The target is a DUF4404 domain-containing protein from a Chthoniobacterales bacterium, and the sequence used may be just one domain of it. The site was a mostly helical surface, mixing hydrophobic and polar side chains and bordered by loops. The binder was a 91-residue minibinder.

Target sequence: MRSIRRTEARSPTTMIEDRIEVIESTLVQAQNIPGDRKAELLKLVAELRSEVRKLAETHRDEASSIASFAEVSAHEVSRSQKNTQLAETALHGLHLSVQGLEESHPVIVGIVNRFATALSNMGL

Starting design: SEASEAAANTPAGRERLRRILKLSRMLAKDPEVSDEYKALMYYQLAVLAPSKEVKEKVAEYGQRLIEKAEDEEEKEFLREYYKRIMEAVNQ

Here is the predicted structure of the unmutated complex.
Amino acid sequence: MRSIRRTEARSPTTMIEDRIEVIESTLVQAQNIPGDRKAELLKLVAELRSEVRKLAETHRDEASSIASFAEVSAHEVSRSQKNTQLAETALHGLHLSVQGLEESHPVIVGIVNRFATALSNMGL
Amino acid sequence: SEASEAAANTPAGRERLRRILKLSRMLAKDPEVSDEYKALMYYQLAVLAPSKEVKEKVAEYGQRLIEKAEDEEEKEFLREYYKRIMEAVNQ
Repeated sequence: MRSIRRTEARSPTTMIEDRIEVIESTLVQAQNIPGDRKAELLKLVAELRSEVRKLAETHRDEASSIASFAEVSAHEVSRSQKNTQLAETALHGLHLSVQGLEESHPVIVGIVNRFATALSNMGL
Repeated sequence: SEASEAAANTPAGRERLRRILKLSRMLAKDPEVSDEYKALMYYQLAVLAPSKEVKEKVAEYGQRLIEKAEDEEEKEFLREYYKRIMEAVNQ
């Protein structure tokens, strides 16, 4: 059971940050992820949190989509019996969420691509 | 402000949005997807392409999650969370 305690907020940006915290908690609690790969994923989540917060100021829809598909992907990598179709759809959604941002926001595109690659290397 | 092709009403931005919406609808309707993820996908649809039907689905899945919660602290958190969501999607 996840323990989530949040101060109230009325903006979509705060809800996006709640989703990033769920991603982080899911990976921390996962028992089937080798420790070095978990550390890699958690480092990428920390970078994602920073960049998604900035992106949400001007590209709220993209930031929301990144957070949503990343949450599904992180949950699937943490399961012992993965749903392959759900995982592939979520990774596809991640890539679509940053499509077209390559020139204007190369940092977040790079982080999302590395996050998706790390998940794929773990059998997604 | 500084619009990018990903954020603005450009042809590329609209096509990317359509693809994102398609994937979100696929996940929302997939019987193998949990109520938690369906609630997340319906909220995303309500943000990106609001409609009466989608807003009703947000409320429906929010209520399911509240009813499934095992203790009152979690139920209270979810009630407040979905109150905020419904205020946001009804703007």

Every structure here, and every verdict on whether binding rose, fell or held, came from computation and not from measurement. Each round mutated the incumbent, the best design up to that point, and was compared with it.

## Round 1: S4E+R16N

S4E+R16N was expected to be a weaker binder than the starting design. In helix 1, S4 had hydrogen-bonded to the target's H59. In helix 2, R16 had formed a salt bridge with target E62, rested against L96 and Q99, and hydrogen-bonded to the backbone of S97 and Q99. The variant could not be placed reliably on the target. Asparagine lacks arginine's reach and charge, a plausible cost, though S4E may also have contributed.

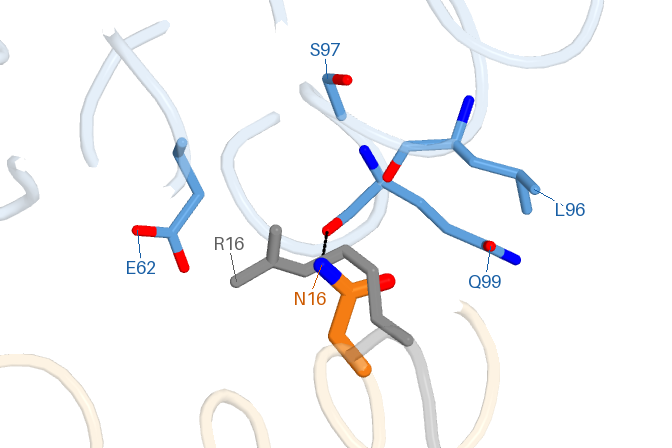
R16N near target E62, L96, S97 and Q99, with the old side chain in gray, the new one in orange and target residues in blue. Each close-up shows one of several predicted models, with close polar atoms joined by dashes; only those that persist from model to model count as bonds in the text.

## Round 2: A88E+V89L

With A88E+V89L, the design was expected to be a much stronger binder, and it became the incumbent. Neither of these helix 5 positions had kept steady contact with the target. Afterwards E88 only grazed target P12, and L89 still had no lasting partner. Elsewhere, binder F77 gained packing on target R5, while binder S4 lost its hydrogen bond to H59. These small changes do not explain so large a gain.

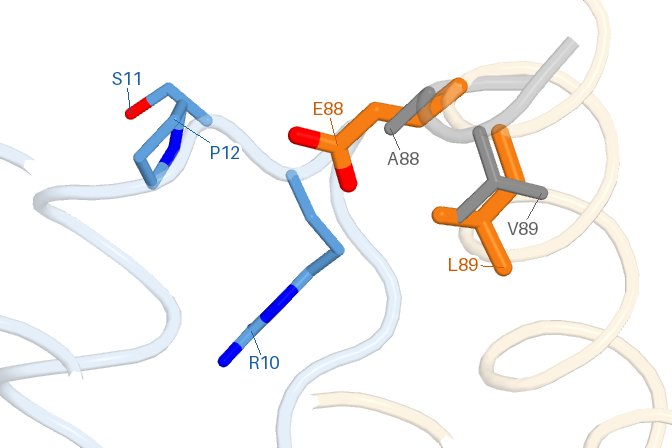
A88E+V89L beside target R10, S11 and P12.

## Round 3: S1M

S1M was expected to give a far weaker binder. The serine at the binder's N-terminus had only brushed target R60, yet with methionine there the complex had no dependable model. So faint a contact does not account for the result.

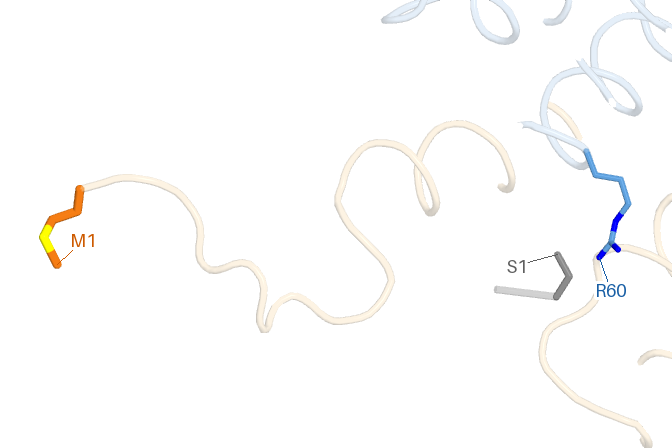
S1M near target R60, with the variant laid onto the earlier design's pose.

## Round 4: Q44F

The Q44F variant was expected to be a much weaker binder. Q44, in helix 3, had lain against target S65 and hydrogen-bonded to S68. With phenylalanine, no trustworthy binding arrangement emerged. A bulky ring that cannot hydrogen-bond to serine hydroxyls was probably a poor match for this polar spot.

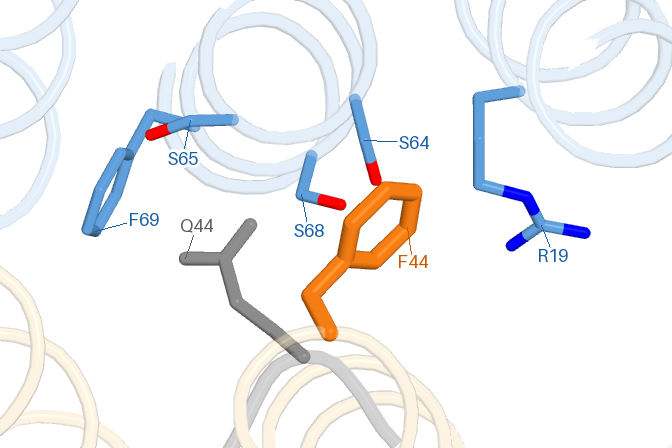
Q44F among target R19, S64, S65, S68 and F69, with the variant laid onto the earlier design's pose.

## Round 5: I20L+D30A+R79K

I20L+D30A+R79K was expected to be a much stronger binder and took over as the incumbent. In helix 2, L20 kept isoleucine's contacts with target F69 and L96 and added G93. Leucine branches farther from the backbone, which may have helped it fill the space over that glycine. In the following loop, D30 had pressed against target L86, whereas A30 hardly met it, so a charge was removed from beside a hydrophobic side chain. Binder position 79 had no steady target contact before or after.

Binder M41 also gained packing on target V72, and binder E32 traded a hydrogen bond to target N83 for one from its own backbone to target R79. No single mutation could be credited.

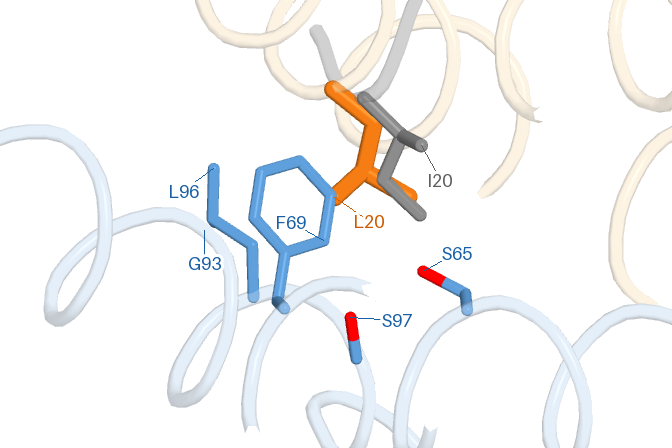
I20L with target S65, F69, G93, L96 and S97.

## Round 6: Y37F+F77W

A far weaker binder was expected from Y37F+F77W. Y37, in helix 3, had packed against target E71, V72 and H75, and phenylalanine gave up H75. In helix 5, the larger W77 lay on target R10 instead of R6. The binder shifted, losing the L20 contact with target G93, the M41 contact with V72 and the E32 bond to R79. The missing hydroxyl, the added bulk or both could have unseated it.

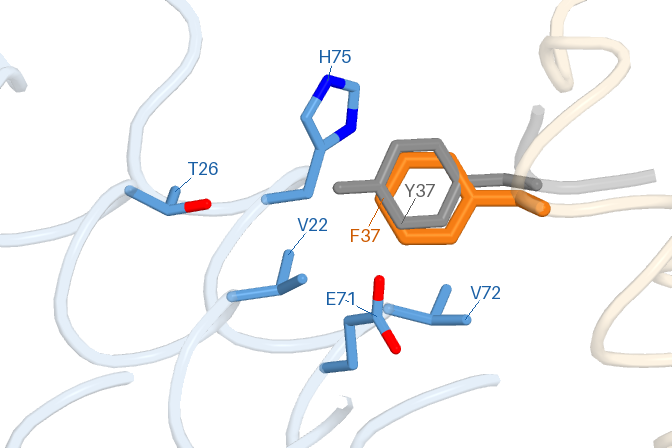
Y37F with target V22, T26, E71, V72 and H75.

## Round 7: M26K+F77D

M26K+F77D was expected to be about as strong a binder as the incumbent, which stayed in place. In helix 2, K26 settled against target T89, which methionine had scarcely reached. D77 kept the contact with target R6, added R5 and hydrogen-bonded to the R6 backbone. Binder R84 also engaged target R10. An acid is a reasonable partner for this arginine-rich loop, but the added contacts brought no net predicted gain.

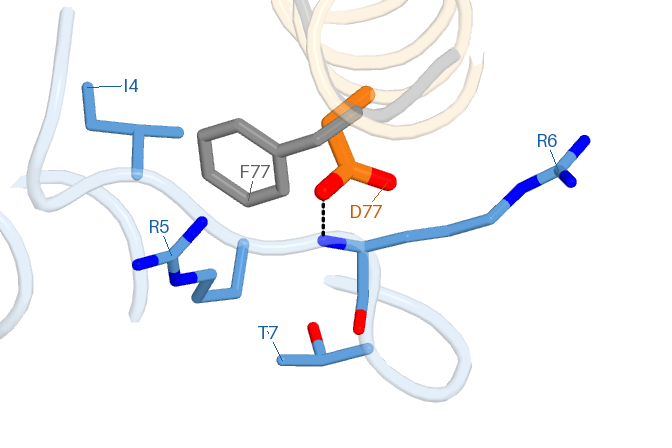
F77D beside target I4, R5, R6 and T7.

## Round 8: L23V+V33F+E73S

The combination L23V+V33F+E73S was expected to be a weaker binder and was dropped. In helix 2, the shorter V23 met target F69 but gave up leucine's contacts with T89 and H92. In the loop, F33 kept target L86 and extended to V72 and E76. S73, in helix 5, lost glutamate's faint touch on target R6. Binder L20 also left target G93, and binder Y81 lost a hydrogen bond to target R19. The ring's extra reach may not have offset looser packing elsewhere.

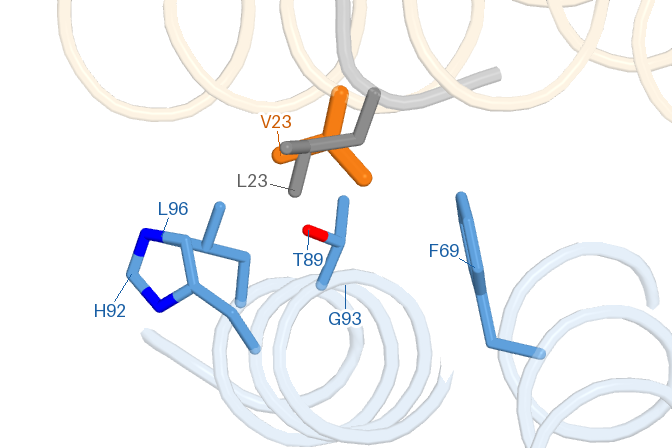
L23V with target F69, T89, H92, G93 and L96.

## Round 9: Q44M

Q44M was expected to make the design a much weaker binder. In the incumbent, Q44 hydrogen-bonded to target S65 and packed against S65 and F69. The methionine variant could not be positioned with confidence. Because methionine is flexible and close to glutamine in size, this result and Q44F together suggested that the position needed a polar group.

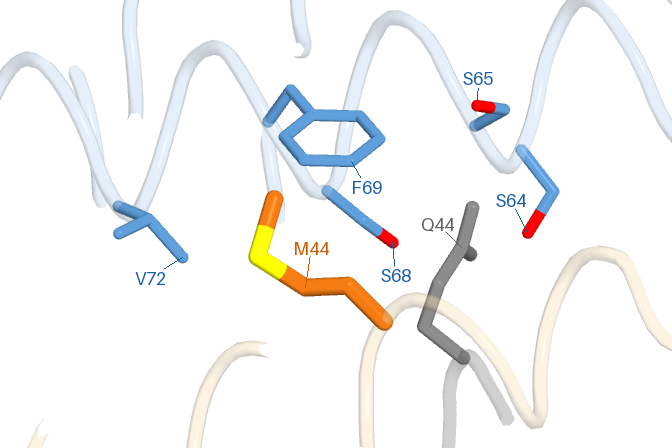
Q44M with target S64, S65, S68, F69 and V72.

## Round 10: L20M+F77L

L20M+F77L was expected to be a far weaker binder. M20 kept target L96 and reached S97 but let go of F69 and G93, and binder Q44 lost F69 as well. L77 lay against target R6 as phenylalanine had. The contacts pointed toward position 20, where an unbranched chain may have filled the hydrophobic patch less well, although the mutations were not tested separately.

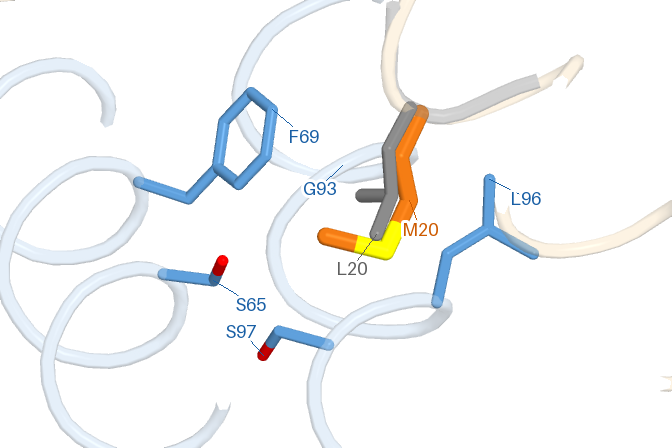
L20M against target S65, F69, G93, L96 and S97.

## Round 11: L40T+E88L

For L40T+E88L, the expectation was a much weaker binder. L40, in helix 3, had spanned target R19, S68 and E71. The shorter threonine kept R19 and S68 and hydrogen-bonded to R19, but no longer reached E71. Binder Y81, meanwhile, lost its own bond to that arginine, so one hydrogen bond was merely exchanged for another. L88 had no steady contact, where glutamate had grazed target M15. Either mutation could have been costly.

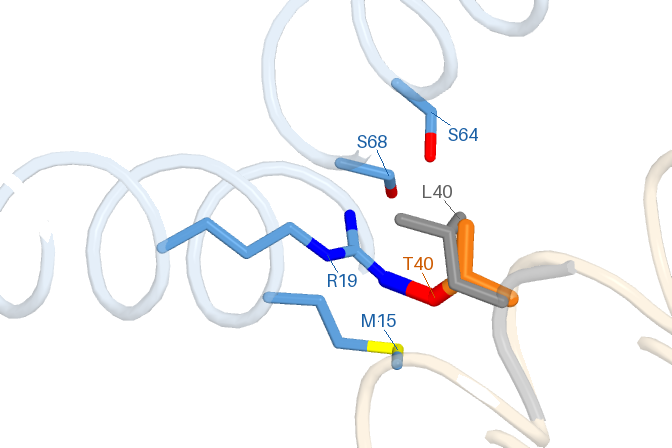
L40T with target M15, R19, S64 and S68, with the old binder laid onto the new pose.

## Round 12: L20M+Y37F

The pairing L20M+Y37F was expected to be a far weaker binder. M20 held target F69 and L96 but again exchanged G93 for S97. F37 retained all of tyrosine's packing partners, target E71, V72 and H75. Elsewhere, binder R16 lost its bond to the target's S97 backbone, L27 left target A90, and M41 left V72. Even these conservative mutations seemed to loosen the surrounding fit.

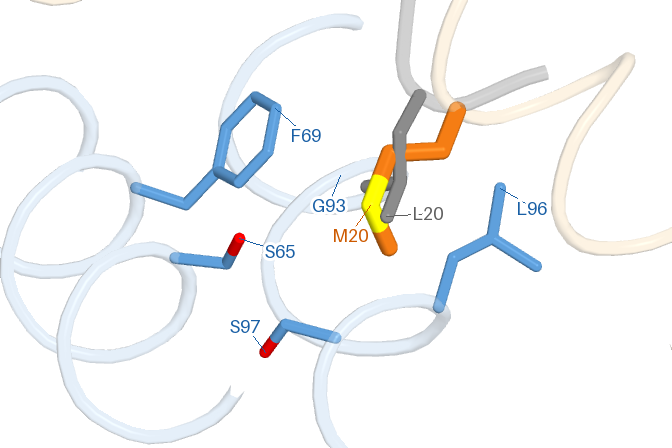
L20M beside target S65, F69, G93, L96 and S97.

## Round 13: A3Y+A30M

A3Y+A30M was expected to yield a much weaker binder. A3, in helix 1, had nestled against target H59, whereas tyrosine found no steady partner. M30 packed against target Q85 and L86, but binder L27 lost target A90, E32 lost its bond to target R79, and M41 lost V72. The larger side chains may have propped the binder away from those contacts.

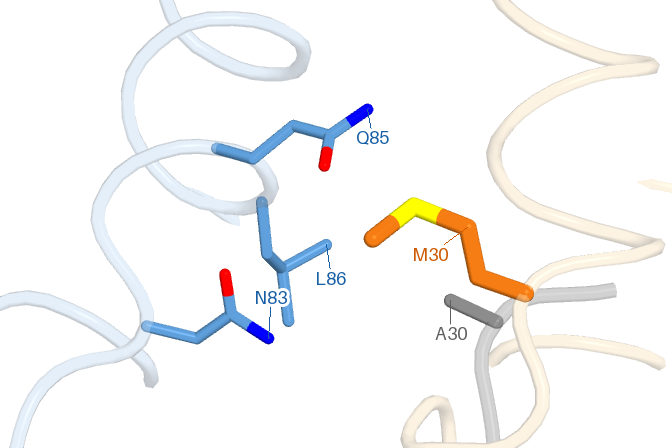
A30M near target N83, Q85 and L86.

## Round 14: Q44D

Q44D was expected to be a stronger binder and became the incumbent. Aspartate kept the packing and hydrogen bond with target S65 while giving up F69. Binder L20 gained target S97, M41 gained S68 and L48 gained S65, although R16 lost its bond to the S97 backbone and L27 lost F69. A short polar side chain may have satisfied the serine while letting its neighbours settle closer. That reading also fit the predicted losses with nonpolar phenylalanine and methionine.

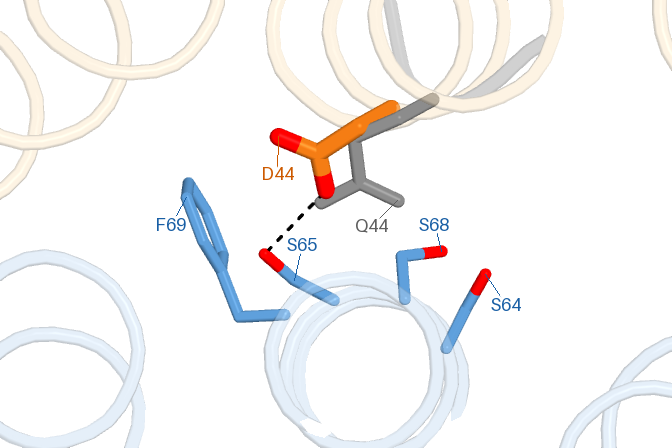
Q44D with target S64, S65, S68 and F69.

## Round 15: L23Y+L27H+E88G

With L23Y+L27H+E88G, a far weaker binder was expected. In helix 2, Y23 added target G93 and L96 to leucine's F69, T89 and H92. H27 kept target T89 and A90, added V72, E76 and L86, and hydrogen-bonded to E76. G88 lost a faint contact with target M15, while binder F77 left target R6 and Y81 left D18. Despite the wider contacts, burying polar rings may have been costly, and glycine may have destabilized helix 5.

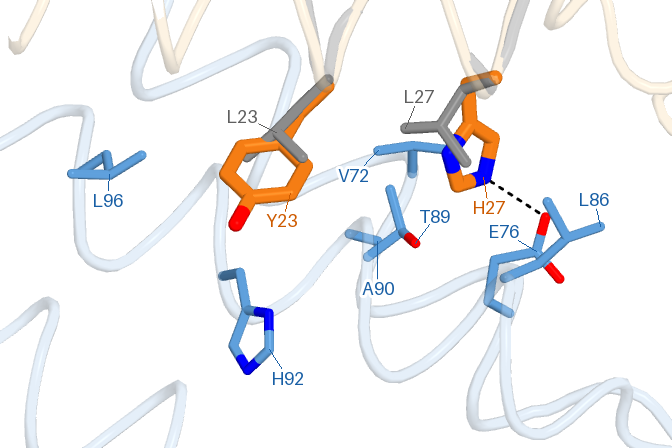
L23Y+L27H with target V72, E76, L86, T89, A90, H92 and L96.

## Round 16: E32S+Y43H

E32S+Y43H was expected to be a much weaker binder. E32, in the loop, had bonded through its backbone to target R79, and Y43, in helix 3, had lightly touched target M15, R19, S64 and S68. The variant had no reliable placement. Serine could in principle make the same backbone bond, so the contacts did not clearly explain the loss.

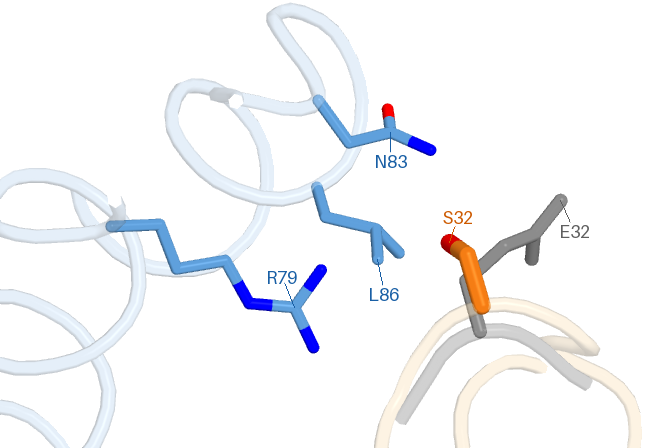
E32S near target R79, N83 and L86, with the variant laid onto the earlier design's pose.

## Round 17: Y37H+M41L

The helix 3 pair Y37H+M41L was expected to be a far weaker binder. H37 kept target E71, V72 and H75 and added a hydrogen bond to E71, while L41 kept V72 but lost S68. The binder shifted, parting its L23 from target F69, L48 from S65 and F77 from R6. The new bond apparently did not compensate for the disturbed packing.

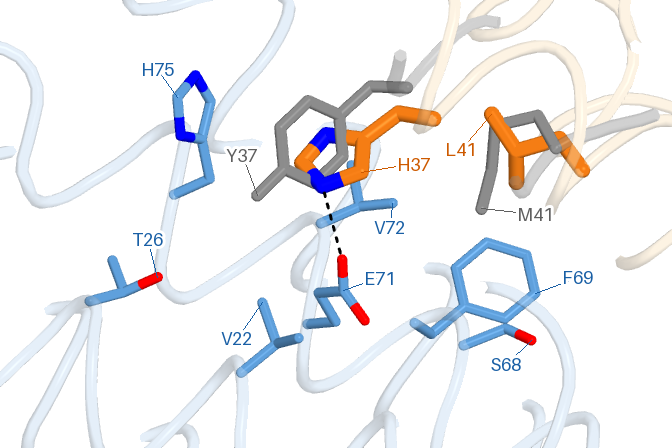
Y37H+M41L with target V22, T26, S68, F69, E71, V72 and H75.

## What the predictions favor

The best design came from round 14 and carried I20L+D30A+Q44D+R79K+A88E+V89L. Its interface was modelled with confidence, and it was expected to be a much stronger binder than the start.

Final design: SEASEAAANTPAGRERLRRLLKLSRMLAKAPEVSDEYKALMYYDLAVLAPSKEVKEKVAEYGQRLIEKAEDEEEKEFLKEYYKRIMEELNQ

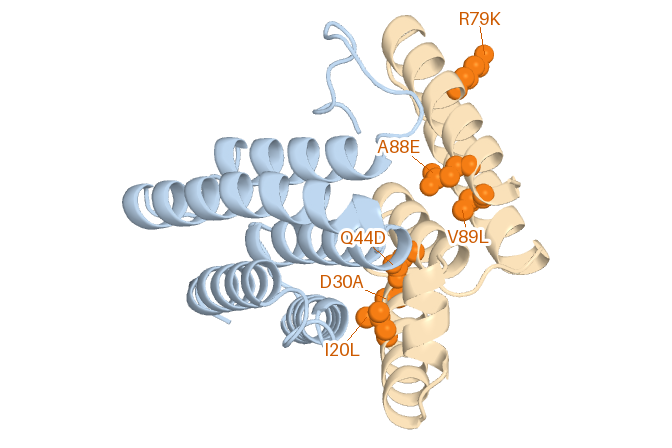
The whole final complex, with the target in pale blue, the binder in pale orange and side chains that differ from the start as orange spheres.

The predictions favored leucines along binder helix 2, with L20 over target F69, G93 and L96, L23 against F69, T89 and H92, and L27 on T89 and A90. Nearby, they favored long, polar R16 reaching target Q99, small A30, and a loop whose E32 backbone met target R79.

On helix 3, the clearest preference was a short polar residue at position 44, with aspartate facing target S65. Around it, the favored design kept Y37 against target E71, V72 and H75, L40 across R19, S68 and E71, and M41 on S68 and V72. Helix 5 covered target M15 with Y81 and I85, and Y81 hydrogen-bonded to target R19. Position 77 accepted phenylalanine or, alongside M26K, aspartate. E88 and L89 were favored as a pair for reasons the contacts left unclear.

The predictions disfavored nonpolar side chains at binder position 44 and methionine at position 1. With less certainty, since these mutations came in combinations, they also disfavored methionine at 20, polar rings at 23 and 27, shortening 23 or 40, and replacing Y37. Extra contacts at one position tended not to pay when the surrounding packing suffered.